The target was an EexN family lipoprotein from Pectobacterium, or possibly one domain of it. Its binding site lay on helices and combined a nonpolar stretch with several charged side chains. The binder was a nanobody, numbered here sequentially along its chain, as is the target. All structures and binding effects were predicted by computer, not measured.

Target sequence: MKLIPILLLTLSLPVLAEETKDIDWYKQHDKERRALIEQCKKDQQLRITTECRTAMAVEAEIVALGK

Starting nanobody: QVQLQESGGGLVQPGGSLRLSCIASGRPLSVDFEGWFRQVPGKERTFVSGIDIDDGATYYVNSVKGRFTISRDRAKNTVYLQMNSLKPEDTAVYYCAAVSLDQRRVYWGQGTQVTVSS

Computed backbone of the complex, before any changes:
Amino acid sequence: MKLIPILLLTLSLPVLAEETKDIDWYKQHDKERRALIEQCKKDQQLRITTECRTAMAVEAEIVALGK
Amino acid sequence: QVQLQESGGGLVQPGGSLRLSCIASGRPLSVDFEGWFRQVPGKERTFVSGIDIDDGATYYVNSVKGRFTISRDRAKNTVYLQMNSLKPEDTAVYYCAAVSLDQRRVYWGQGTQVTVSS
């Protein structure tokens, strides 16, 4: 009696790596950056977050350097 | 009609200190950030430090963190850059800038020379 080995192909699903929105991300995503900044100006609790401060600082550099 | 005037540049030895000032004059404007940029001849102007006018948050390029401190005197409408532990690579013309995010506009000073040389 021959046992047929069943090859179990274990699919390792790629871990869903959520990309962190950093300085370089905001430099490449103008629409998203500007939309966030509009929200940051309307909500003081949001305004003080790292995300808002990063987006606003990137926007200021881009404006100053002629982007 | 905003006019920016830098002062405080000069010649200093490595390890020395300078304090730059930027006085803004003219009508009030919707400025969100003030800060400092620098430019070496033949190269692009680059960011050094900035301050958010509304909440006072400060920003620095990595190469100056721990050595430079930006501050603002609201009553005098003046922004300062305290530069400590100066290195030859800090040699540049330093420009004050005021940035309006809503109007997407920048106002520049005329620049002040900083030279770090032994």

## Variant 1: F33Y

The binder's Phe33, in CDR1, rested against the target's Met56, Ala57 and Ala60. The predicted affinity of the F33Y variant came out about even with the starting design, which was retained. Tyrosine preserved the ring's contacts and added a hydrogen bond to the backbone of target Ala57, apparently for little net gain.

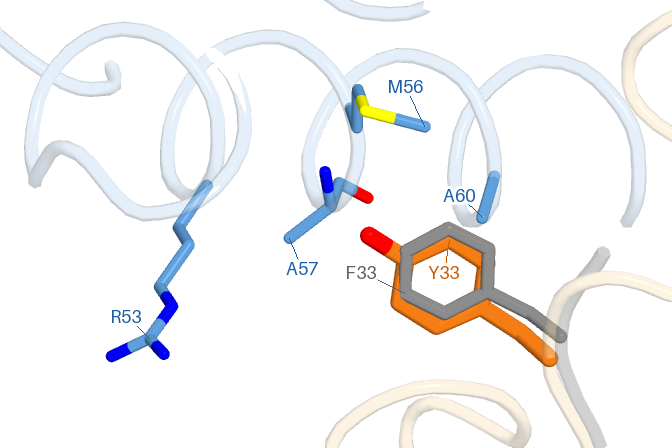
F33Y beside target Arg53, Met56, Ala57 and Ala60, with the old side chain gray, the new one orange and target residues blue. Throughout, dashed lines are the polar contacts of just the one model drawn; some don't hold up in repeat predictions, and the text doesn't count them.

## Variant 2: D52P, Y59R and V106F

In CDR2, Asp52 formed a salt bridge with target Arg47, and Tyr59 lay against target Arg53 and Ala57; Val106 in CDR3 touched target Ala64. The complex bearing these substitutions was predicted to be far looser than the starting one. No reliable pose emerged. Removing an acid and adding a base near two target arginines may have hurt, though no single cause was isolated.

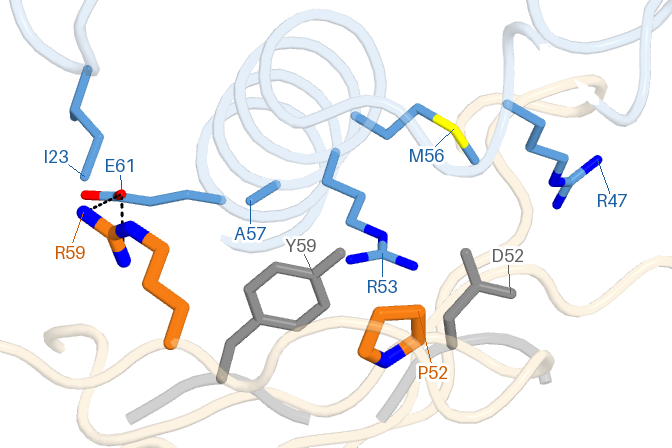
Y59R and D52P with target Arg47, Arg53, Met56 and Ala57.

## Variant 3: D55W, D102Y and V106F

Asp55 in CDR2 paired with target Arg47 and Arg53, Asp102 in CDR3 paired with target Lys41, and Val106 touched target Ala64. The resulting nanobody was modelled as a far looser binder than the starting design. Its placement was too uncertain to read contacts from, but three large rings may have crowded the interface.

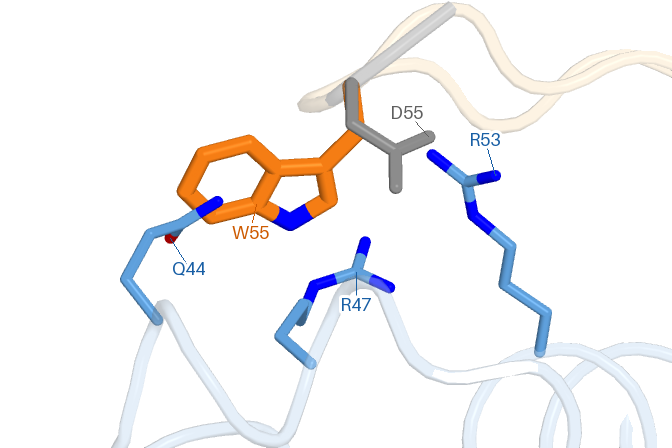
D55W laid onto the earlier design's pose, near target Gln44, Arg47 and Arg53.

## Variant 4: L101F

Leu101 in CDR3 sat against target Met56, Glu59 and Ala60. Swapped into the starting design, L101F greatly boosted predicted binding, and this became the best design so far.

Phenylalanine kept all three partners and also reached target Ile37, suggesting that the ring filled nonpolar space that leucine had left open. Elsewhere, framework residues Arg45 and Trp108 met target Leu65 and Asp52 paired with target Arg53, although the binder's Phe33 and Val99 lost some packing.

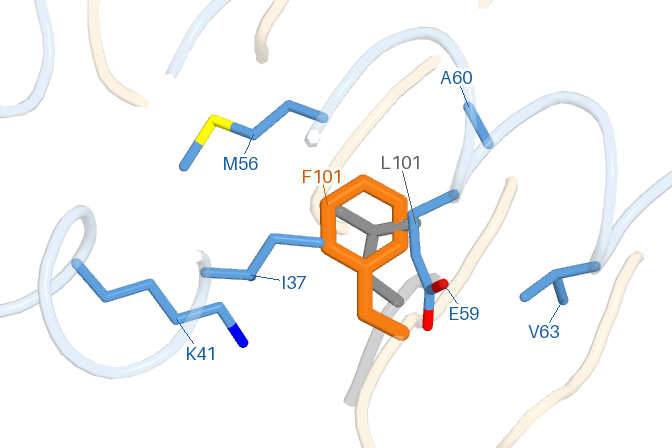
L101F among target Ile37, Met56, Glu59 and Ala60.

## Variant 5: D54P, Y59H and V106I

Asp54 in CDR2 formed a salt bridge with target Arg47, Tyr59 covered target Arg53 and Ala57, and Val106 touched target Ala64. This variant's computed affinity fell far behind the best design so far. The new side chains kept the same neighbors, but position 54 lost its charge and the binder's Asp52 lost its bridges to both arginines. Proline, which restricts the backbone, may have distorted the loop.

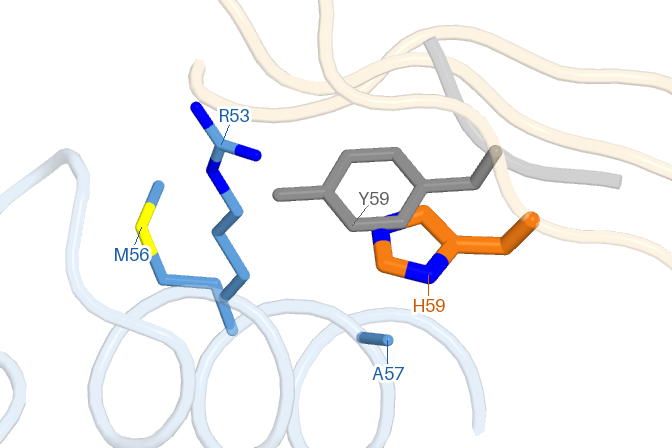
Y59H beside target Arg53, Met56 and Ala57.

## Variant 6: D32E, Y59Q and F101V

Asp32 in CDR1 paired with target Lys41, Tyr59 lay on target Arg53 and Ala57, and Phe101 spanned target Ile37, Met56, Glu59 and Ala60. This complex was expected to be looser than that of the best design so far. Glu32 touched target Met56 instead of Lys41, Gln59 lost target Arg53, and Val101 fell short of target Ile37. Any of these losses could have contributed.

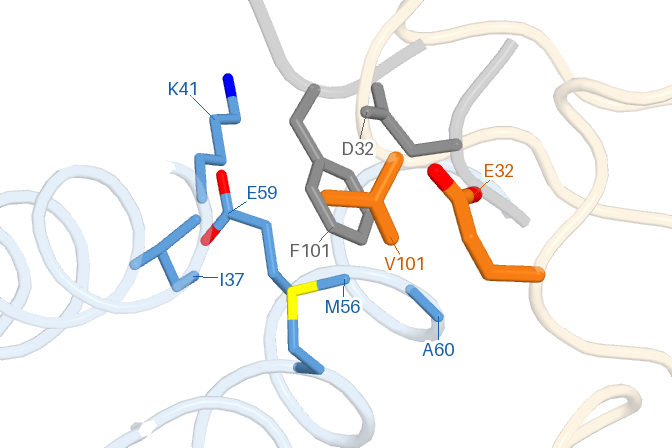
F101V and D32E with target Ile37, Lys41, Met56 and Ala60.

## Variant 7: F33Y, D54A and G56D

Phe33 now touched only target Ala60, Asp54 paired with target Arg47, and Gly56 in CDR2 had no lasting partner. The resulting nanobody was predicted to bind more tightly than the best design so far, and all three substitutions were carried forward.

Tyr33 covered target Met56, Ala57 and Ala60, while Ala54 only grazed Arg47 and Asp56 made no stable contact. The framework gained contacts, including a salt bridge from Glu44 to target Lys67, as two bridges to target Arg53 disappeared. Broader packing may have outweighed the lost ion pairs, but no substitution could be credited alone.

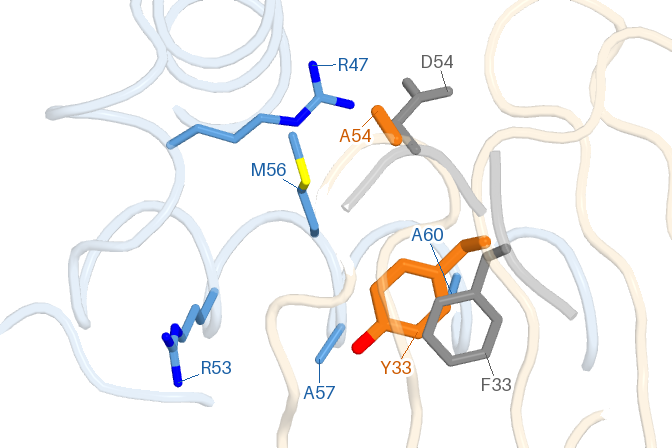
F33Y and D54A with target Arg47, Met56, Ala57 and Ala60.

## Variant 8: D55E

The binder's Asp55 lay against target Arg47 and formed a salt bridge with it. Introducing D55E into the best design so far left predicted binding essentially unaltered, and it was not kept. The longer glutamate touched target Gln44 and Arg47 without the bridge, so added packing may have offset that loss.

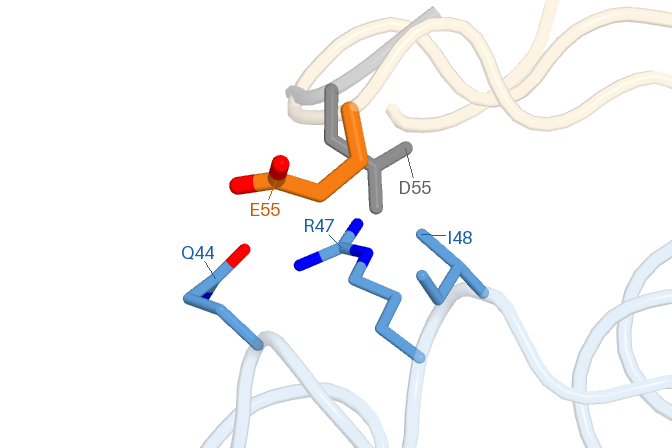
D55E near target Gln44, Arg47 and Ile48.

## Variant 9: D55Q

Here the same aspartate, paired with target Arg47, became a neutral amide. The modelled affinity of D55Q was about level with the best design so far, which stood. Gln55 touched target Arg47 and hydrogen-bonded to target Gln44, suggesting that this position did not need a charge.

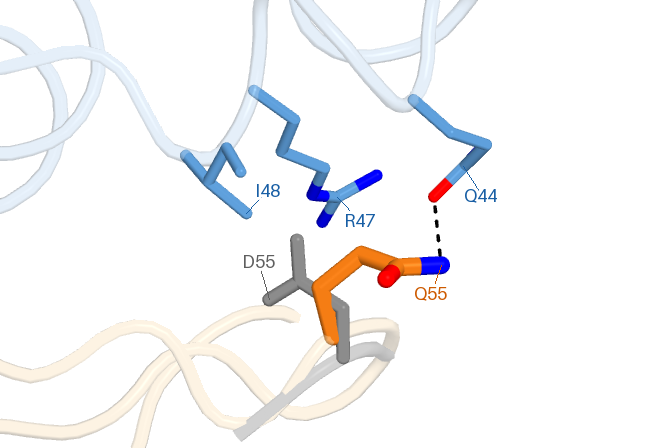
D55Q near target Gln44, Arg47 and Ile48.

## Variant 10: D32T, F101V and R105F

Asp32 paired with target Lys41, Phe101 lay in its patch around target Ile37 and Met56, and Arg105 in CDR3 just brushed target Val63. The computed complex was far looser than that of the best design so far. Thr32 found no regular partner, Val101 lost both Ile37 and Met56, and Phe105 remained peripheral. As in variant 6, a lost Lys41 bridge and a smaller residue 101 were plausible causes that could not be separated.

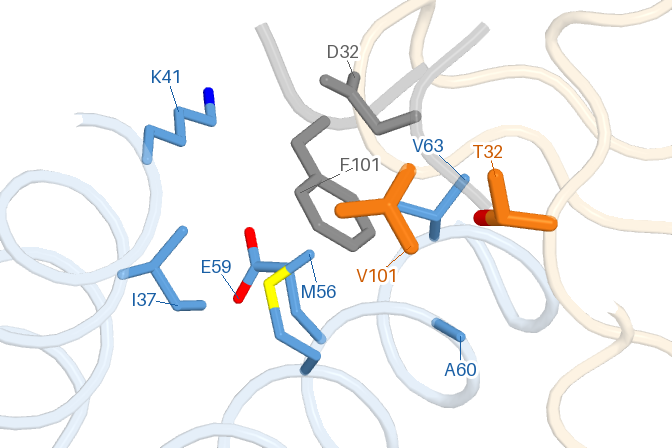
F101V and D32T with target Ile37, Lys41, Met56 and Ala60.

## Variant 11: Y33D, F101Y and R104E

Tyr33 and Phe101 shared target Met56 and Ala60, while Arg104 in CDR3 paired with target Glu59 and lay close to target Arg33 and Arg34. This nanobody was predicted to bind far more loosely than the best design so far. It had no dependable pose. Putting a charge and a hydroxyl on nonpolar surface could have been costly, as could facing Glu59 with another acid.

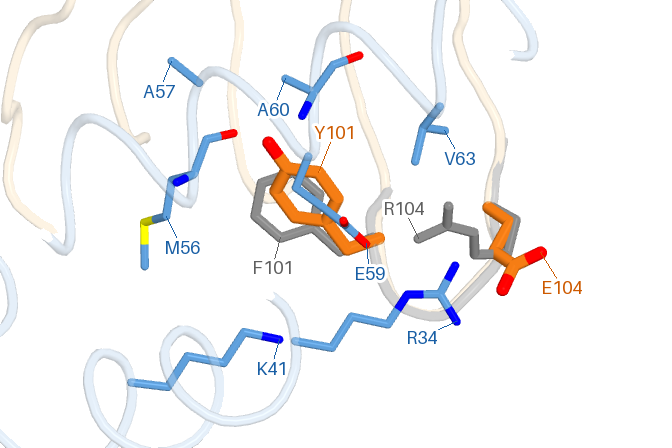
F101Y and R104E laid onto the earlier design's pose, near target Arg34, Met56, Glu59 and Ala60.

## Variant 12: S30G, D55G and A57S

Ser30 in CDR1 had no consistent partner; in CDR2, Asp55 paired with target Arg47 and Ala57 touched target Arg53. Together the substitutions boosted predicted binding over the best design so far, and all three were kept.

Neither glycine made a lasting contact, but Ser57 hydrogen-bonded to the target backbone at Arg47 and Arg53. The binder's Asp56 now lay against target Gln44 and Arg47, forming a salt bridge with the latter. Glycine's flexibility at position 55 may have let the loop settle so that its neighbors engaged, though the individual effects were not tested.

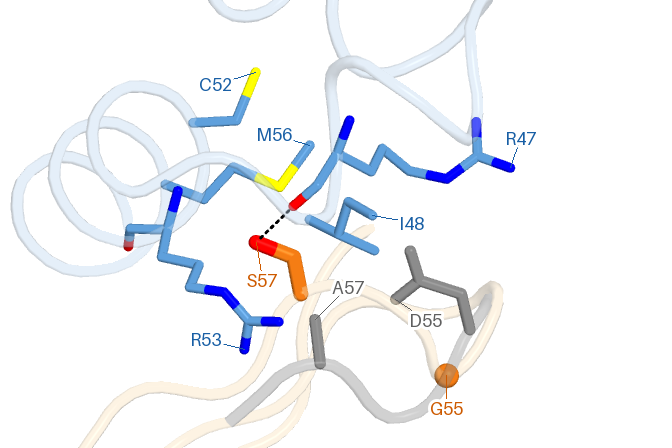
A57S and D55G with target Arg47, Ile48, Cys52 and Arg53.

## Variant 13: Y33V, D56S and R105Y

Tyr33 covered target Met56, Ala57 and Ala60, Asp56 engaged target Gln44 and Arg47, and Arg105 skimmed target Val63. The variant's expected affinity trailed the best design so far. Val33 kept only Ala60, Ser56 gave up the salt bridge, and Tyr105 stayed marginal. The binder's Ser57 and Thr58 also lost hydrogen bonds to target Arg53, so both CDR1 and CDR2 may have loosened.

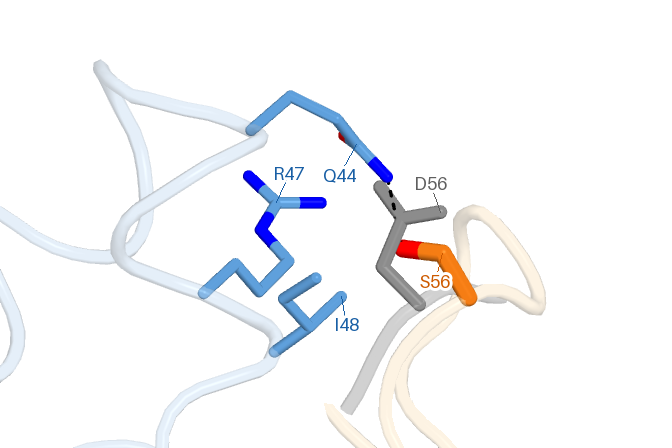
D56S near target Gln44, Arg47 and Ile48.

## Variant 14: Y33D, F101Y and V106T

The rings of Tyr33 and Phe101 both contacted target Met56 and Ala60, and Val106 touched target Ala64. The modelled complex was far looser than that of the best design so far. No trustworthy pose was found. Variant 11 had behaved similarly, which cast suspicion on the shared Y33D and F101Y without distinguishing them.

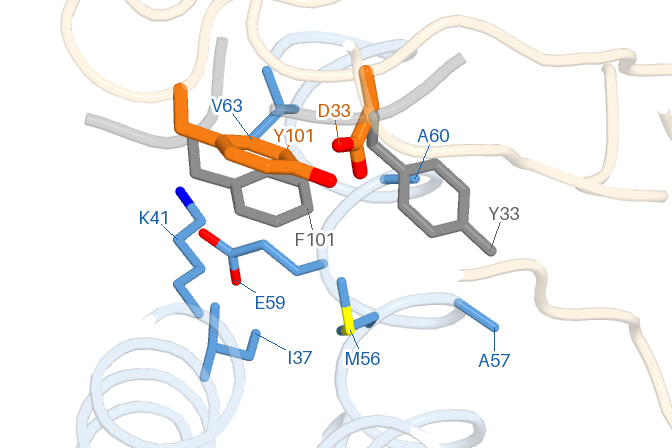
F101Y and Y33D with target Ile37, Met56, Ala57 and Ala60.

## Variant 15: Y33P

This substitution replaced only the binder's ring over target Met56, Ala57 and Ala60. The result was a far looser predicted binder than the best design so far. Its pose was unresolved; proline probably removed useful packing and may also have reshaped CDR1.

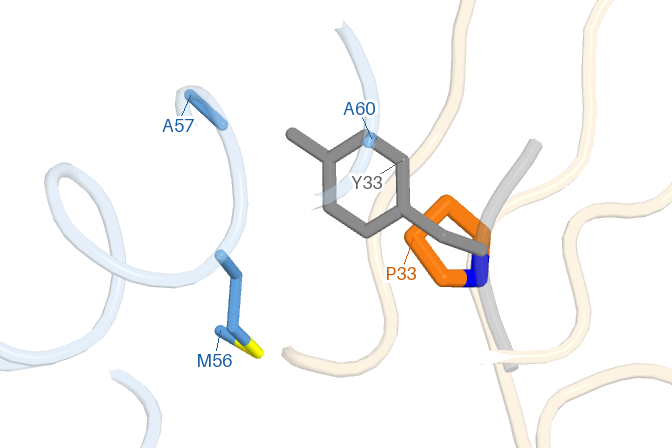
Y33P beside target Met56, Ala57 and Ala60.

## Variant 16: V99T

Val99 in CDR3 touched target Ala60 and Val63. Placed in the best design so far, V99T hardly altered computed binding and was not adopted. Threonine kept Val63 but lost Ala60, and its similar branched shape probably explained the tolerance.

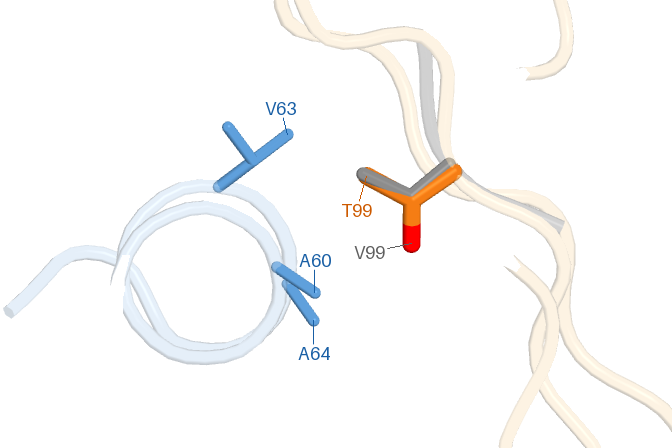
V99T near target Ala60, Val63 and Ala64.

## Variant 17: V106T

The binder's Val106 rested on target Ala64. The predicted affinity of V106T roughly matched the best design so far, which was retained. Threonine preserved the contact, making the other two substitutions the likelier cause of the drop in variant 14.

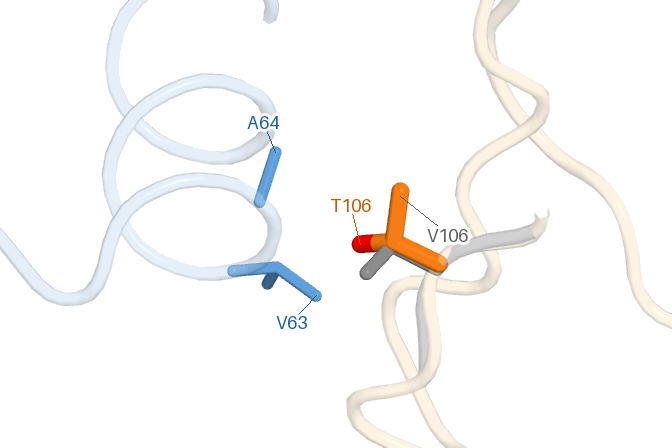
V106T near target Val63 and Ala64.

## Variant 18: D102A

Asp102 paired with target Lys41 but also sat near the like charge of target Glu38. The D102A complex was expected to be about as tight as that of the best design so far, and did not replace it. Alanine made no persistent contact, so losing an attraction and a repulsion may have roughly cancelled out.

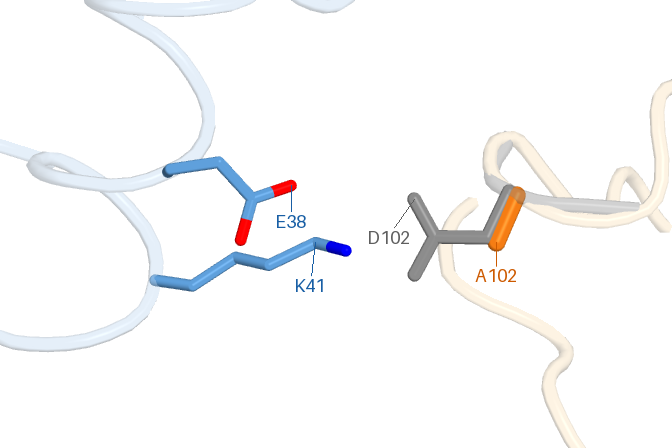
D102A near target Glu38 and Lys41.

## Variant 19: Y59N

The binder's Tyr59 lay across target Ile23, Arg53, Thr54 and Ala57. With Y59N, the nanobody was predicted to bind about as tightly as the best design so far, which stayed unchanged. Asparagine kept Ala57 and hydrogen-bonded to the backbone of target Arg53, perhaps compensating for the missing ring.

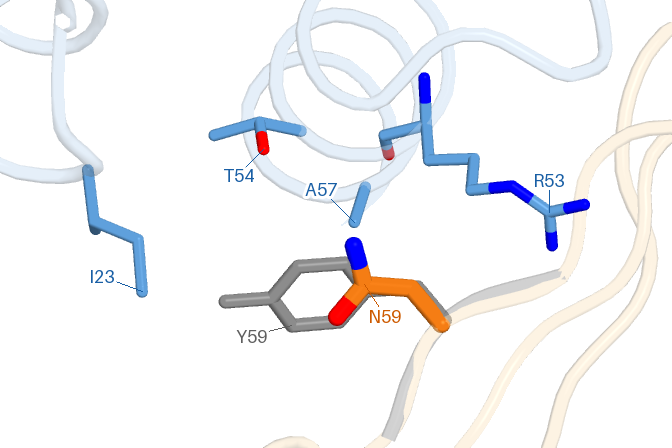
Y59N with target Ile23, Arg53, Thr54 and Ala57.

## What the predictions favored

The best design overall was variant 12, carrying S30G, F33Y, D54A, D55G, G56D, A57S and L101F. It had a confidently modelled interface and was predicted to bind far more tightly than the starting nanobody.

Final sequence: QVQLQESGGGLVQPGGSLRLSCIASGRPLGVDYEGWFRQVPGKERTFVSGIDIAGDSTYYVNSVKGRFTISRDRAKNTVYLQMNSLKPEDTAVYYCAAVSFDQRRVYWGQGTQVTVSS

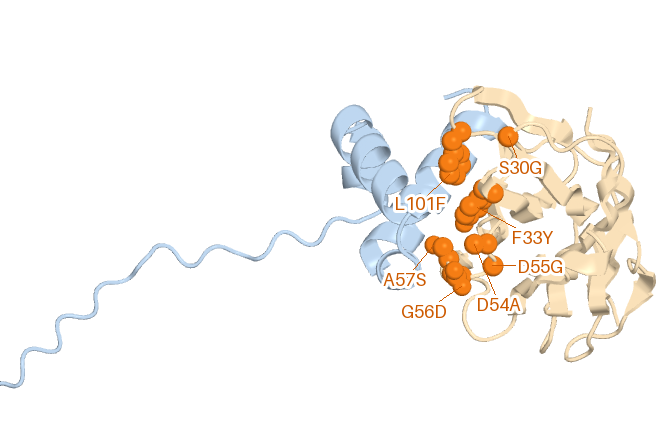
The final complex, with the target pale blue, the binder pale orange and side chains that differ from the start as orange spheres.

The predictions favored aromatic rings over the target's Met56 and Ala60: phenylalanine at binder position 101, reaching target Ile37, and tyrosine or phenylalanine at 33. Framework residues Phe37, Phe47 and Trp108 extended the packing along target Ala57, Glu61, Ala64 and Leu65.

Around target Arg47 and Arg53, the favored CDR2 combined acids at 52 and 56, small residues at 54 and 55, and hydrogen bonds from Ser57 and Thr58. Asp32 and Arg104 supplied charges complementary to target Lys41 and Glu59, although neither was tested alone. Positions 59, 99, 102 and 106 each tolerated a smaller or similarly sized replacement.

The clearest thing to avoid was proline at 33. With less certainty, because they came in combinations, the predictions also disfavored valine or aspartate at 33, valine or tyrosine at 101, proline in CDR2 and phenylalanine at 106.